Scientist: Which surface of the target does this minibinder cover? The target is a DUF86 domain-containing protein from a Verrucomicrobiota bacterium.

Its sequence is: MSRHDPRVSLLQMQDYARRAQGVIGAHTLEDLSKDDVVRLAIERALEVIGEAANRFPAEFRAKYPDVEWRKIIGMRNVLIHGYDIVQSDVLWDTVQESLPTLLNQIEQMLRDLEKP

The 77-residue starting design is: QLRITRRQLEQGLALLADLFAEDDAGEEPSESSYRNPDSPPFQAFDAWLDRNFPGTNAIIVWLRLADEYEERRRAAA

The predicted pose of the binder on its target:
Amino acid sequence: MSRHDPRVSLLQMQDYARRAQGVIGAHTLEDLSKDDVVRLAIERALEVIGEAANRFPAEFRAKYPDVEWRKIIGMRNVLIHGYDIVQSDVLWDTVQESLPTLLNQIEQMLRDLEKP
Amino acid sequence: QLRITRRQLEQGLALLADLFAEDDAGEEPSESSYRNPDSPPFQAFDAWLDRNFPGTNAIIVWLRLADEYEERRRAAA
Repeated sequence: MSRHDPRVSLLQMQDYARRAQGVIGAHTLEDLSKDDVVRLAIERALEVIGEAANRFPAEFRAKYPDVEWRKIIGMRNVLIHGYDIVQSDVLWDTVQESLPTLLNQIEQMLRDLEKP
Repeated sequence: QLRITRRQLEQGLALLADLFAEDDAGEEPSESSYRNPDSPPFQAFDAWLDRNFPGTNAIIVWLRLADEYEERRRAAA
């Protein structure tokens, strides 16, 4: 039986969410449409976030029902399957609209793990 | 911008129900669930996407279906 370390996974999710925000903040929507490297960086970050989210056991996830665990986890699997180009507006909206909330939730989970 | 018929929506939600069955029952998802893109339920979802949304970004379909599924689950609770 292997034990998942939730702090490691949360830190990874935090890191890649911040990377995605940094990439979006440094570019325009047109840049995502025209530049495969920029778009792939965002897609990879979302895949890493989903993979890390996938490592949490159901017991942990049940403590944070406001986190959209299955949406996040499933997004990774869809990205792996669909190598058709993800539309840049979807990536833009996901980063701008969803990641700030997720980051706040990650911070709360990290704070909870540091409490005796 | 996603055009999805009511029939397609219900079909997609039924596929998500299969993907999430273990999780919805409070069980740890197995490697044959949504956590494994090679699992039979995911392969069925993938085939359904190809038939119903050719040329449409799969992420758009996933996000719409996941949102609707979770909303209905919360409303039923």

Colleague: A mostly helical face. One part is charged, with the target's R61, E68, R70 and K71. Beside it lies a more hydrophobic stretch around G74, M75, V78 and L79, leading past H81 into a loop bearing Y83, I85, V86 and Q87. Every structure and change in binding here is computed, not measured.

Scientist: What is your verdict on F20I/E28R: a help, a hindrance, or neither?

Colleague: A predicted hindrance. In the starting design, the binder's F20 rests against the target's R70, and its E28 hydrogen-bonds to the backbone of the target's A58. This candidate has no reliable modelled pose, so its new contacts are unknown, and neither mutation can be blamed alone.

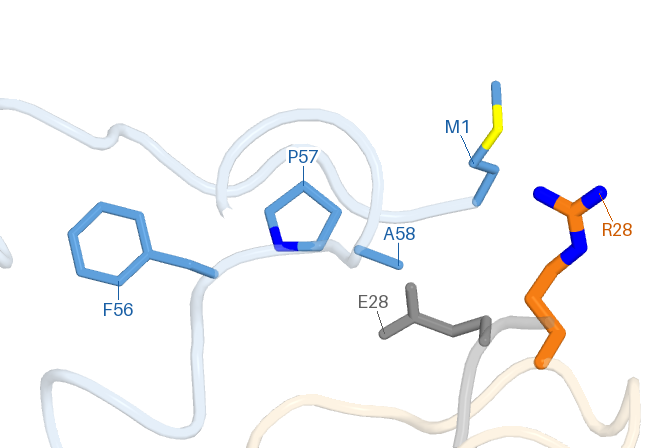
E28R overlaid on the earlier pose near target P57 and A58, with the old side chain gray, the new one orange and target residues blue. Dashes in these pictures mark polar contacts in a single prediction; a bond that most other predictions lack is treated as absent in the text.

Scientist: Explain briefly how D67I changes binding.

Colleague: It erodes predicted binding. The binder's D67, in helix 3, forms a salt bridge with the target's K71 while sitting near the like-charged E68. Isoleucine removes the charge, and no convincing complex emerges. The attraction is probably worth more than relief from the repulsion.

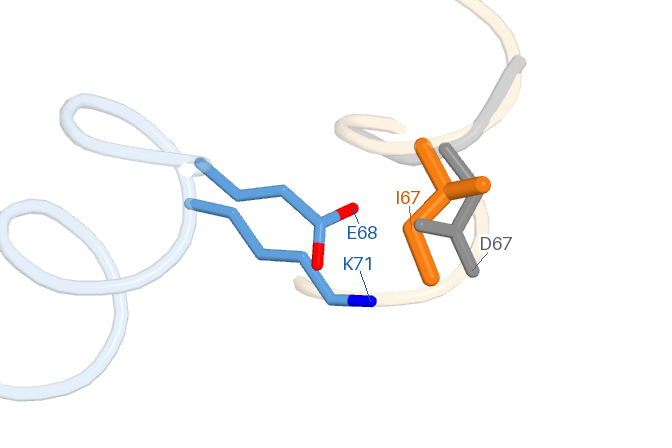
D67I overlaid on the earlier pose, with target E68 and K71.

Scientist: Would R73D make the binder worse or better?

Colleague: Neither, by prediction. The binder's R73, in helix 3, lies near the target's R70, so reversing its charge looks attractive. But aspartate finds no lasting partner, and the binder's E28 loses its hydrogen bond. The starting design stays.

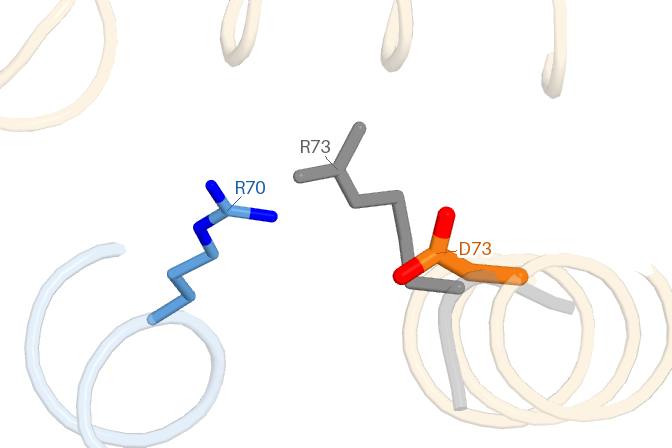
R73D beside target R70.

Scientist: For F20L/Y34K/A66L, what is the direction of any change?

Colleague: Downward: predicted binding deteriorates. The binder's loop residue Y34 lies against the target's R70 and I73, its backbone hydrogen-bonding to N77. The binder's F20 also meets R70, and its A66 touches the target's K71. Lost aromatic packing or crowding at position 66 could matter, but the new pose is too uncertain to tell.

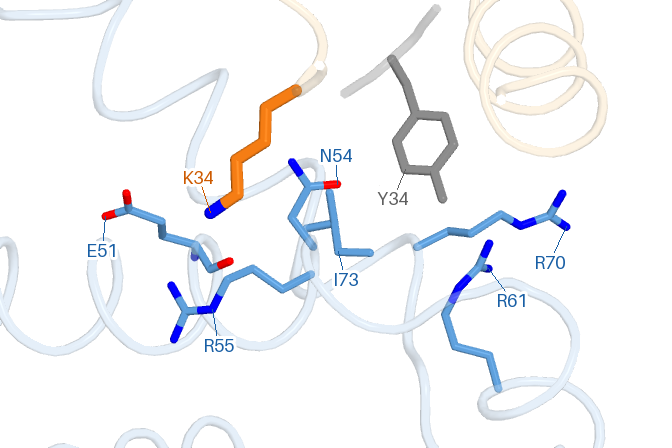
Y34K overlaid on the earlier pose, near target R61, R70 and I73.

Scientist: In which direction does F20E push binding?

Colleague: Downward, in the prediction, with no dependable pose. An acid near the target's R70 might seem sensible, but arginine also offers a flat head and a hydrocarbon stem to pack against. The binder's phenylalanine in helix 1 probably suits those better.

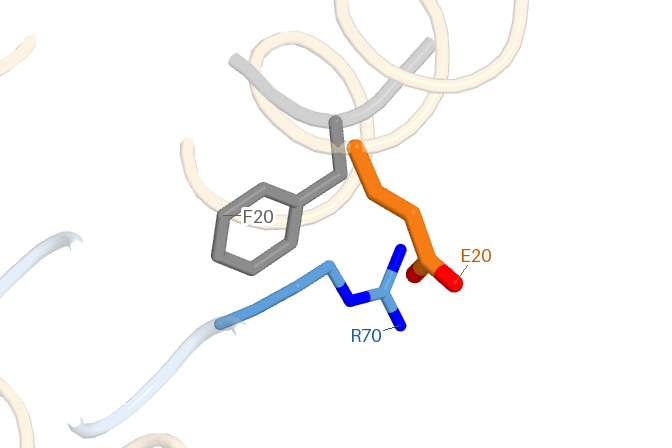
F20E overlaid on the earlier pose beside target R70.

Scientist: Is Q1M/F20L/E27D a help, a hindrance, or neither?

Colleague: A predicted hindrance, and the binder cannot be placed reliably. Its Q1 and E27 have no steady target contacts to lose, so suspicion falls on removing the F20 ring from the target's R70, though that mutation is not isolated.

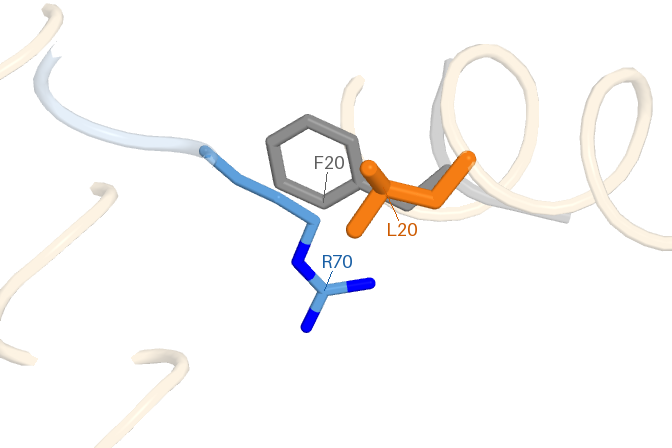
F20L overlaid on the earlier pose beside target R70.

Scientist: How does F20D change binding?

Colleague: It erodes computed binding, again leaving the pose unresolved. Both acids now fare worse than the ring against the target's R70, suggesting that opposite charge cannot replace packing at this position.

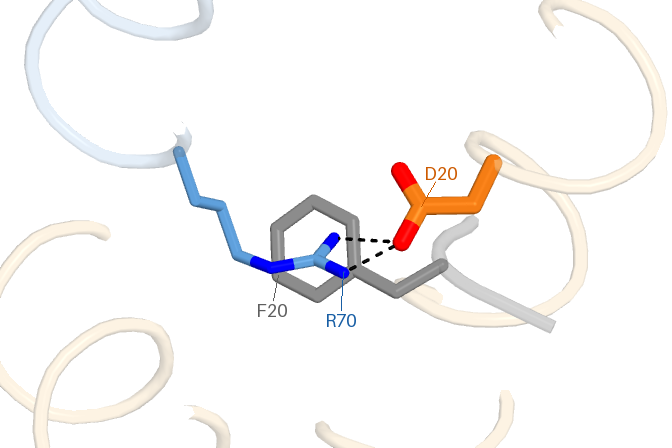
F20D beside target R70.

Scientist: Would W62K make binding worse or better?

Colleague: Worse, as modelled. The binder's W62, in helix 3, covers the target's G74, M75 and V78 and hydrogen-bonds to the backbone of K71. Glycine leaves room on a helix surface for a broad ring. A flexible, charged lysine probably fills that space poorly, and it yields no trustworthy pose.

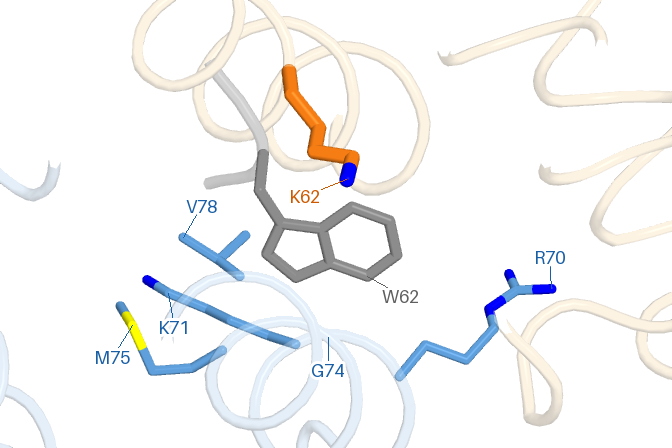
W62K with target K71, G74, M75 and V78.

Scientist: For N57L/W62H, which way does binding move?

Colleague: Downward, by prediction. Besides shrinking the tryptophan, this replaces the binder's loop residue N57, which hydrogen-bonds to the backbone of the target's I85 and touches V86 and Q87. Leucine's side chain cannot make that bond. With the pose unsettled, either mutation could be responsible.

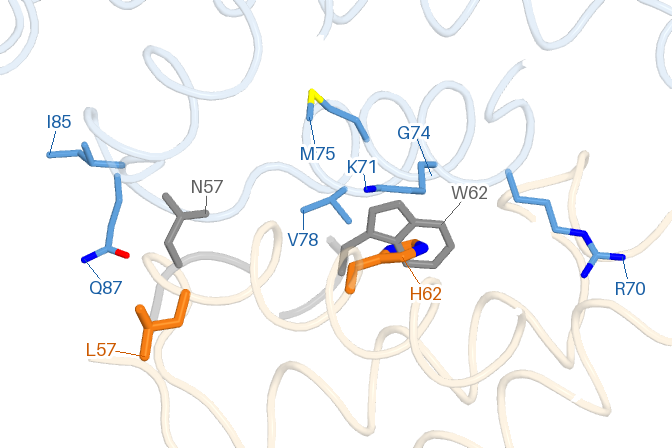
W62H and N57L with target G74, M75, V78, I85 and Q87.

Scientist: In which direction does D46F push binding?

Colleague: Upward, by a large predicted margin. The binder's D46, in helix 2, touches and hydrogen-bonds to the target's H81. Phenylalanine gives up that bond but nestles against V78, H81 and Y83, while the binder's A58 also gains contact with Y83. This hydrophobic, aromatic patch appears to prefer a ring to a charge that is costly to bury. The candidate becomes the best design so far, and the next mutations build on it.

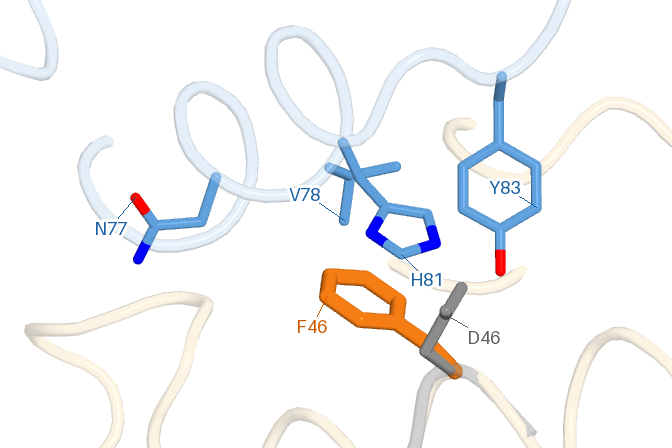
D46F with target N77, V78, H81 and Y83.

Scientist: What is your verdict on F20H/D24Q?

Colleague: A major hindrance to predicted binding. Both binder residues engage the target's R70, F20 by packing and D24 through a salt bridge. Histidine is smaller and more polar than phenylalanine, and glutamine is uncharged, so both interactions may suffer. There is no credible pose to confirm it.

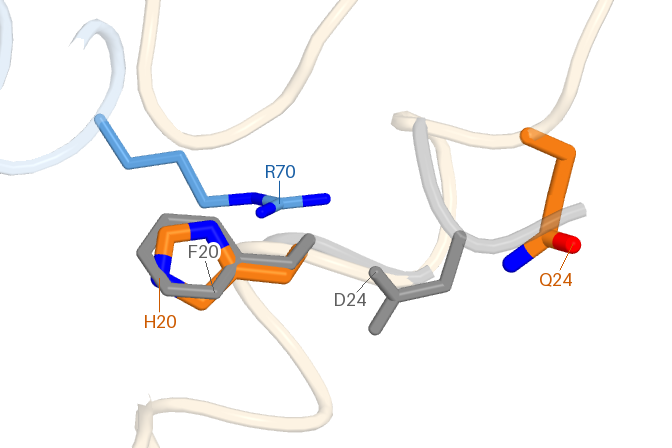
F20H and D24Q around target R70.

Scientist: What does E70R do?

Colleague: It sharply erodes predicted binding. The binder's E70, in helix 3, forms a salt bridge with the target's R70. The reversal would put positive beside positive, which plausibly explains why no clear binding arrangement survives.

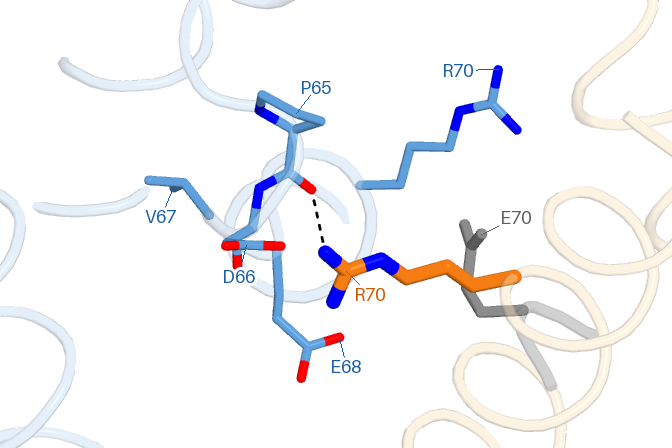
The binder's E70R with target D66, E68 and R70.

Scientist: Would E28D/I60A make the binder worse or better?

Colleague: Better, in the prediction. The shorter D28 lets go of the target's A58, and the binder's P29 settles against it instead. In helix 3, A60 only grazes the target's V90, where isoleucine had packed. These contacts don't readily explain the gain. Both mutations join D46F in the best design so far.

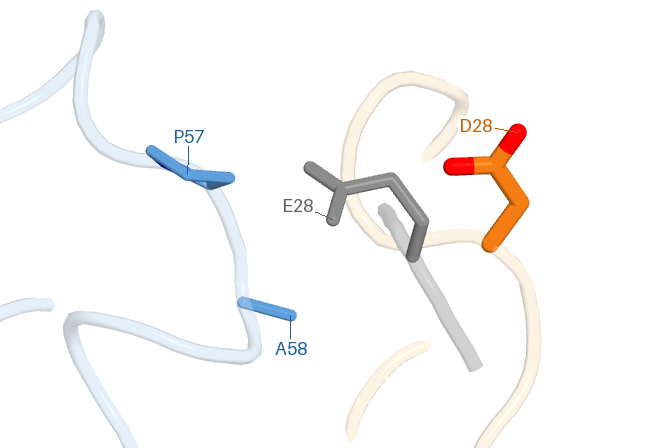
E28D near target P57 and A58.

Scientist: For D23E/T56S/N57E, what is the direction of any change?

Colleague: Steeply downward, as computed. The binder's E23 keeps the salt bridge to the target's R70 and adds R61, and its S56 reaches the target's I85, where threonine had no steady contact. However, E57 only brushes the target's Q87, whereas N57 lay against V86 and Q87. The binder's P37, F42 and W62 also lose some packing. This candidate alone cannot separate the causes.

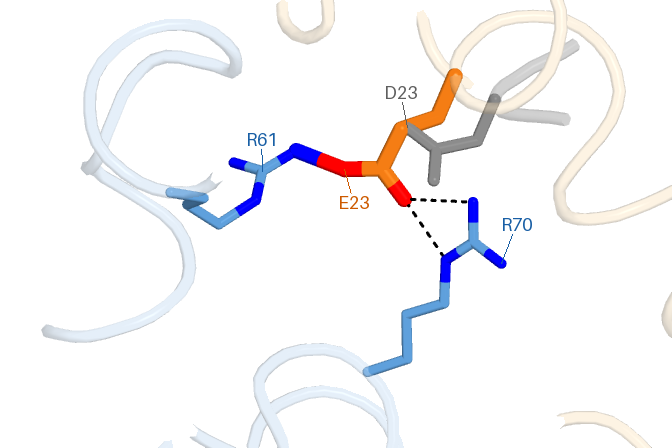
D23E with target R61 and R70.

Scientist: Which way does D23Y/R35L push binding?

Colleague: Downward, by prediction. In helix 1, Y23 trades the salt bridge with the target's R70 for a hydrogen bond to R61 and packing against R61, W69 and R70. In the binder's loop, L35 still touches the target's N54 but lacks arginine's hydrogen bonds to it. The binder's Y34 also loses its hold on R61 and R70. The added packing apparently fails to repay those losses.

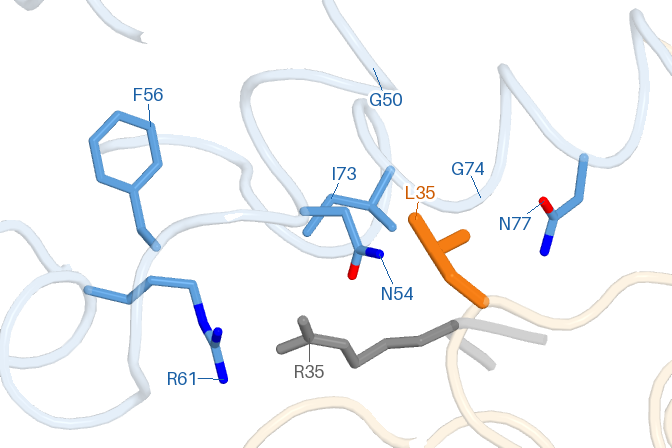
R35L with target N54, R61, I73 and N77.

Scientist: Is N57E by itself a help, a hindrance, or neither?

Colleague: A large predicted hindrance. Contact with the target's V86 and Q87 again dwindles to a glancing touch on Q87. Despite new contacts from the binder's T56 and L63, its F42 and I59 lose the target's V78, and its W62 loses M75. Glutamate seems to unsettle the neighbouring hydrophobic interface, and could account for the decline with D23E/T56S/N57E.

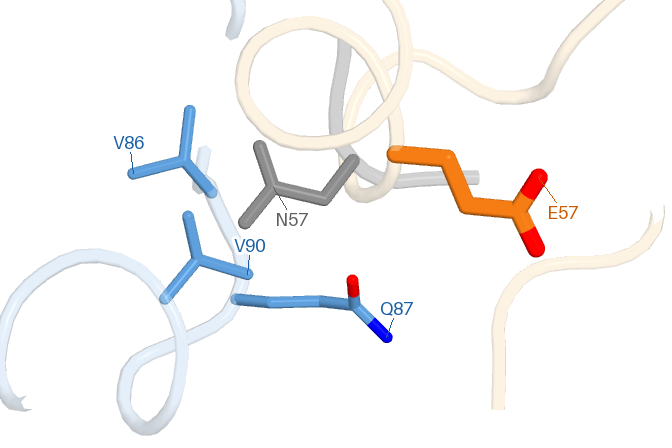
N57E with target V86, Q87 and V90.

Scientist: Explain how D23E/D28E/T56S changes binding.

Colleague: It boosts predicted binding. The longer E23 pairs with the target's R61 as well as R70. Restoring E28 recovers the hydrogen bond to the backbone of the target's A58, with packing against P57 and A58, and S56 gains the target's I85. The binder's P29 loses A58 and its F42 loses V78. Glutamate's reach may help, but no mutation earns sole credit. All three enter the best design so far.

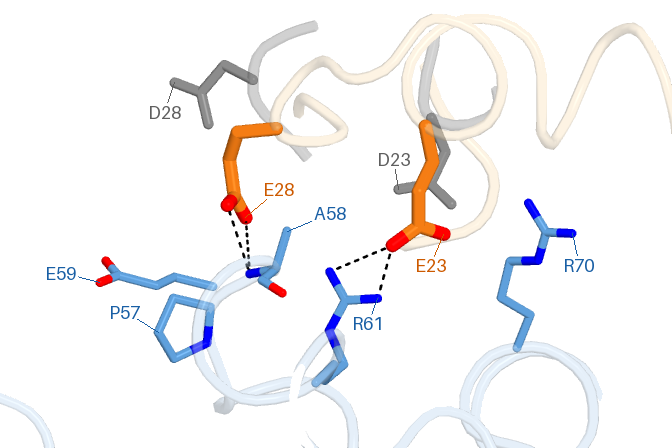
D23E and D28E with target P57, A58, R61 and R70.

Scientist: Would E28D/I59L/W62Y be worse or better?

Colleague: Far worse, as modelled. D28 loses the target's P57 and A58, although that mutation also appeared in an improved candidate. L59 keeps isoleucine's hydrophobic partners and adds the target's V86. Y62 keeps tryptophan's partners and adds a hydrogen bond to the backbone of the target's R70. The binder's A58 does lose the target's Y83, but the contacts don't explain so large a drop.

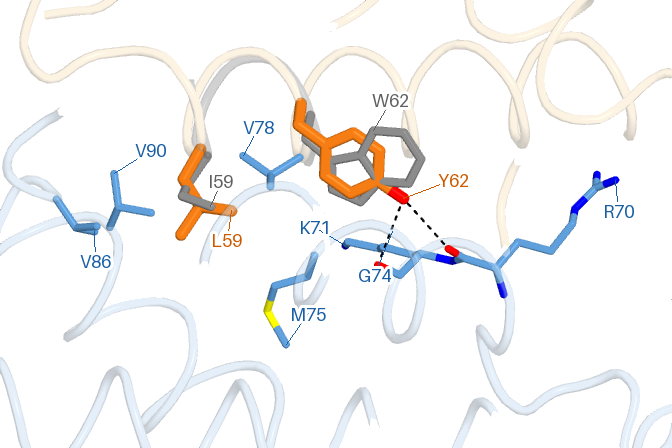
W62Y and I59L with target R70, K71, M75, V78, V86 and V90.

Scientist: For N57F/Y69F, is there a change in either direction?

Colleague: Essentially none is predicted. F57 rests against the target's Q87 in place of asparagine's hydrogen bond, and F69, like the tyrosine, only skims the target's R70. The binder's I59 loses the target's V90. Packing may compensate for the lost bond, but neither mutation is kept.

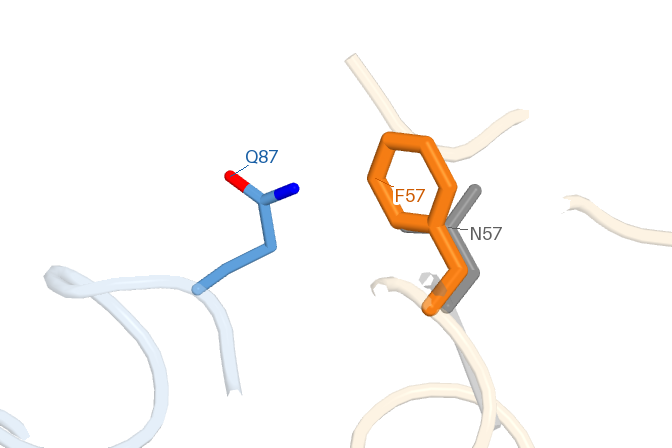
N57F beside target Q87.

Scientist: Which design comes out best overall?

Colleague: The one carrying D23E/D46F/T56S/I60A, with position 28 back at glutamate. It is predicted to bind far better than the start, with a confidently modelled interface.

Its sequence is: QLRITRRQLEQGLALLADLFAEEDAGEEPSESSYRNPDSPPFQAFFAWLDRNFPGSNAIAVWLRLADEYEERRRAAA

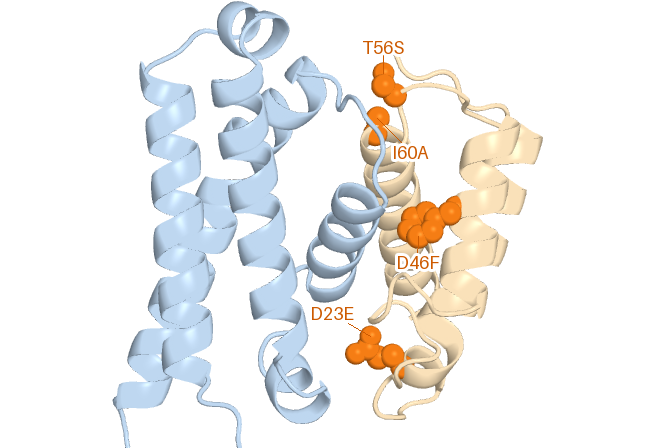
The whole final complex, with the target pale blue, the binder pale orange and side chains that differ from the start as orange spheres.

Scientist: So what does this target want from a binder?

Colleague: The predictions favor hydrophobic side chains around the target's V78. The clearest gain is the binder's phenylalanine at 46, which also meets the target's H81 and Y83. Alongside it, the favored design keeps tryptophan at 62 over the target's G74 and M75, and isoleucine at 59 against L79 and V90.

On the charged side, they favor surrounding the target's R70 with both acids and rings: the binder's E23, D24 and E70, together with F20 and Y34. The binder's D67 pairs with the target's K71, and its R35 hydrogen-bonds to the target's N54. Single mutations support the choices at binder positions 20, 46, 62, 67 and 70; the others rest on contacts and combined mutations.

They disfavor an acid at binder position 20, lysine at 62, isoleucine at 67 and arginine at 70. Position 57 suits asparagine and seems to tolerate phenylalanine, but glutamate there is costly. Even conservative swaps around 59 and 62 deserve caution, since a candidate can keep most of its contacts and still be predicted to bind far worse.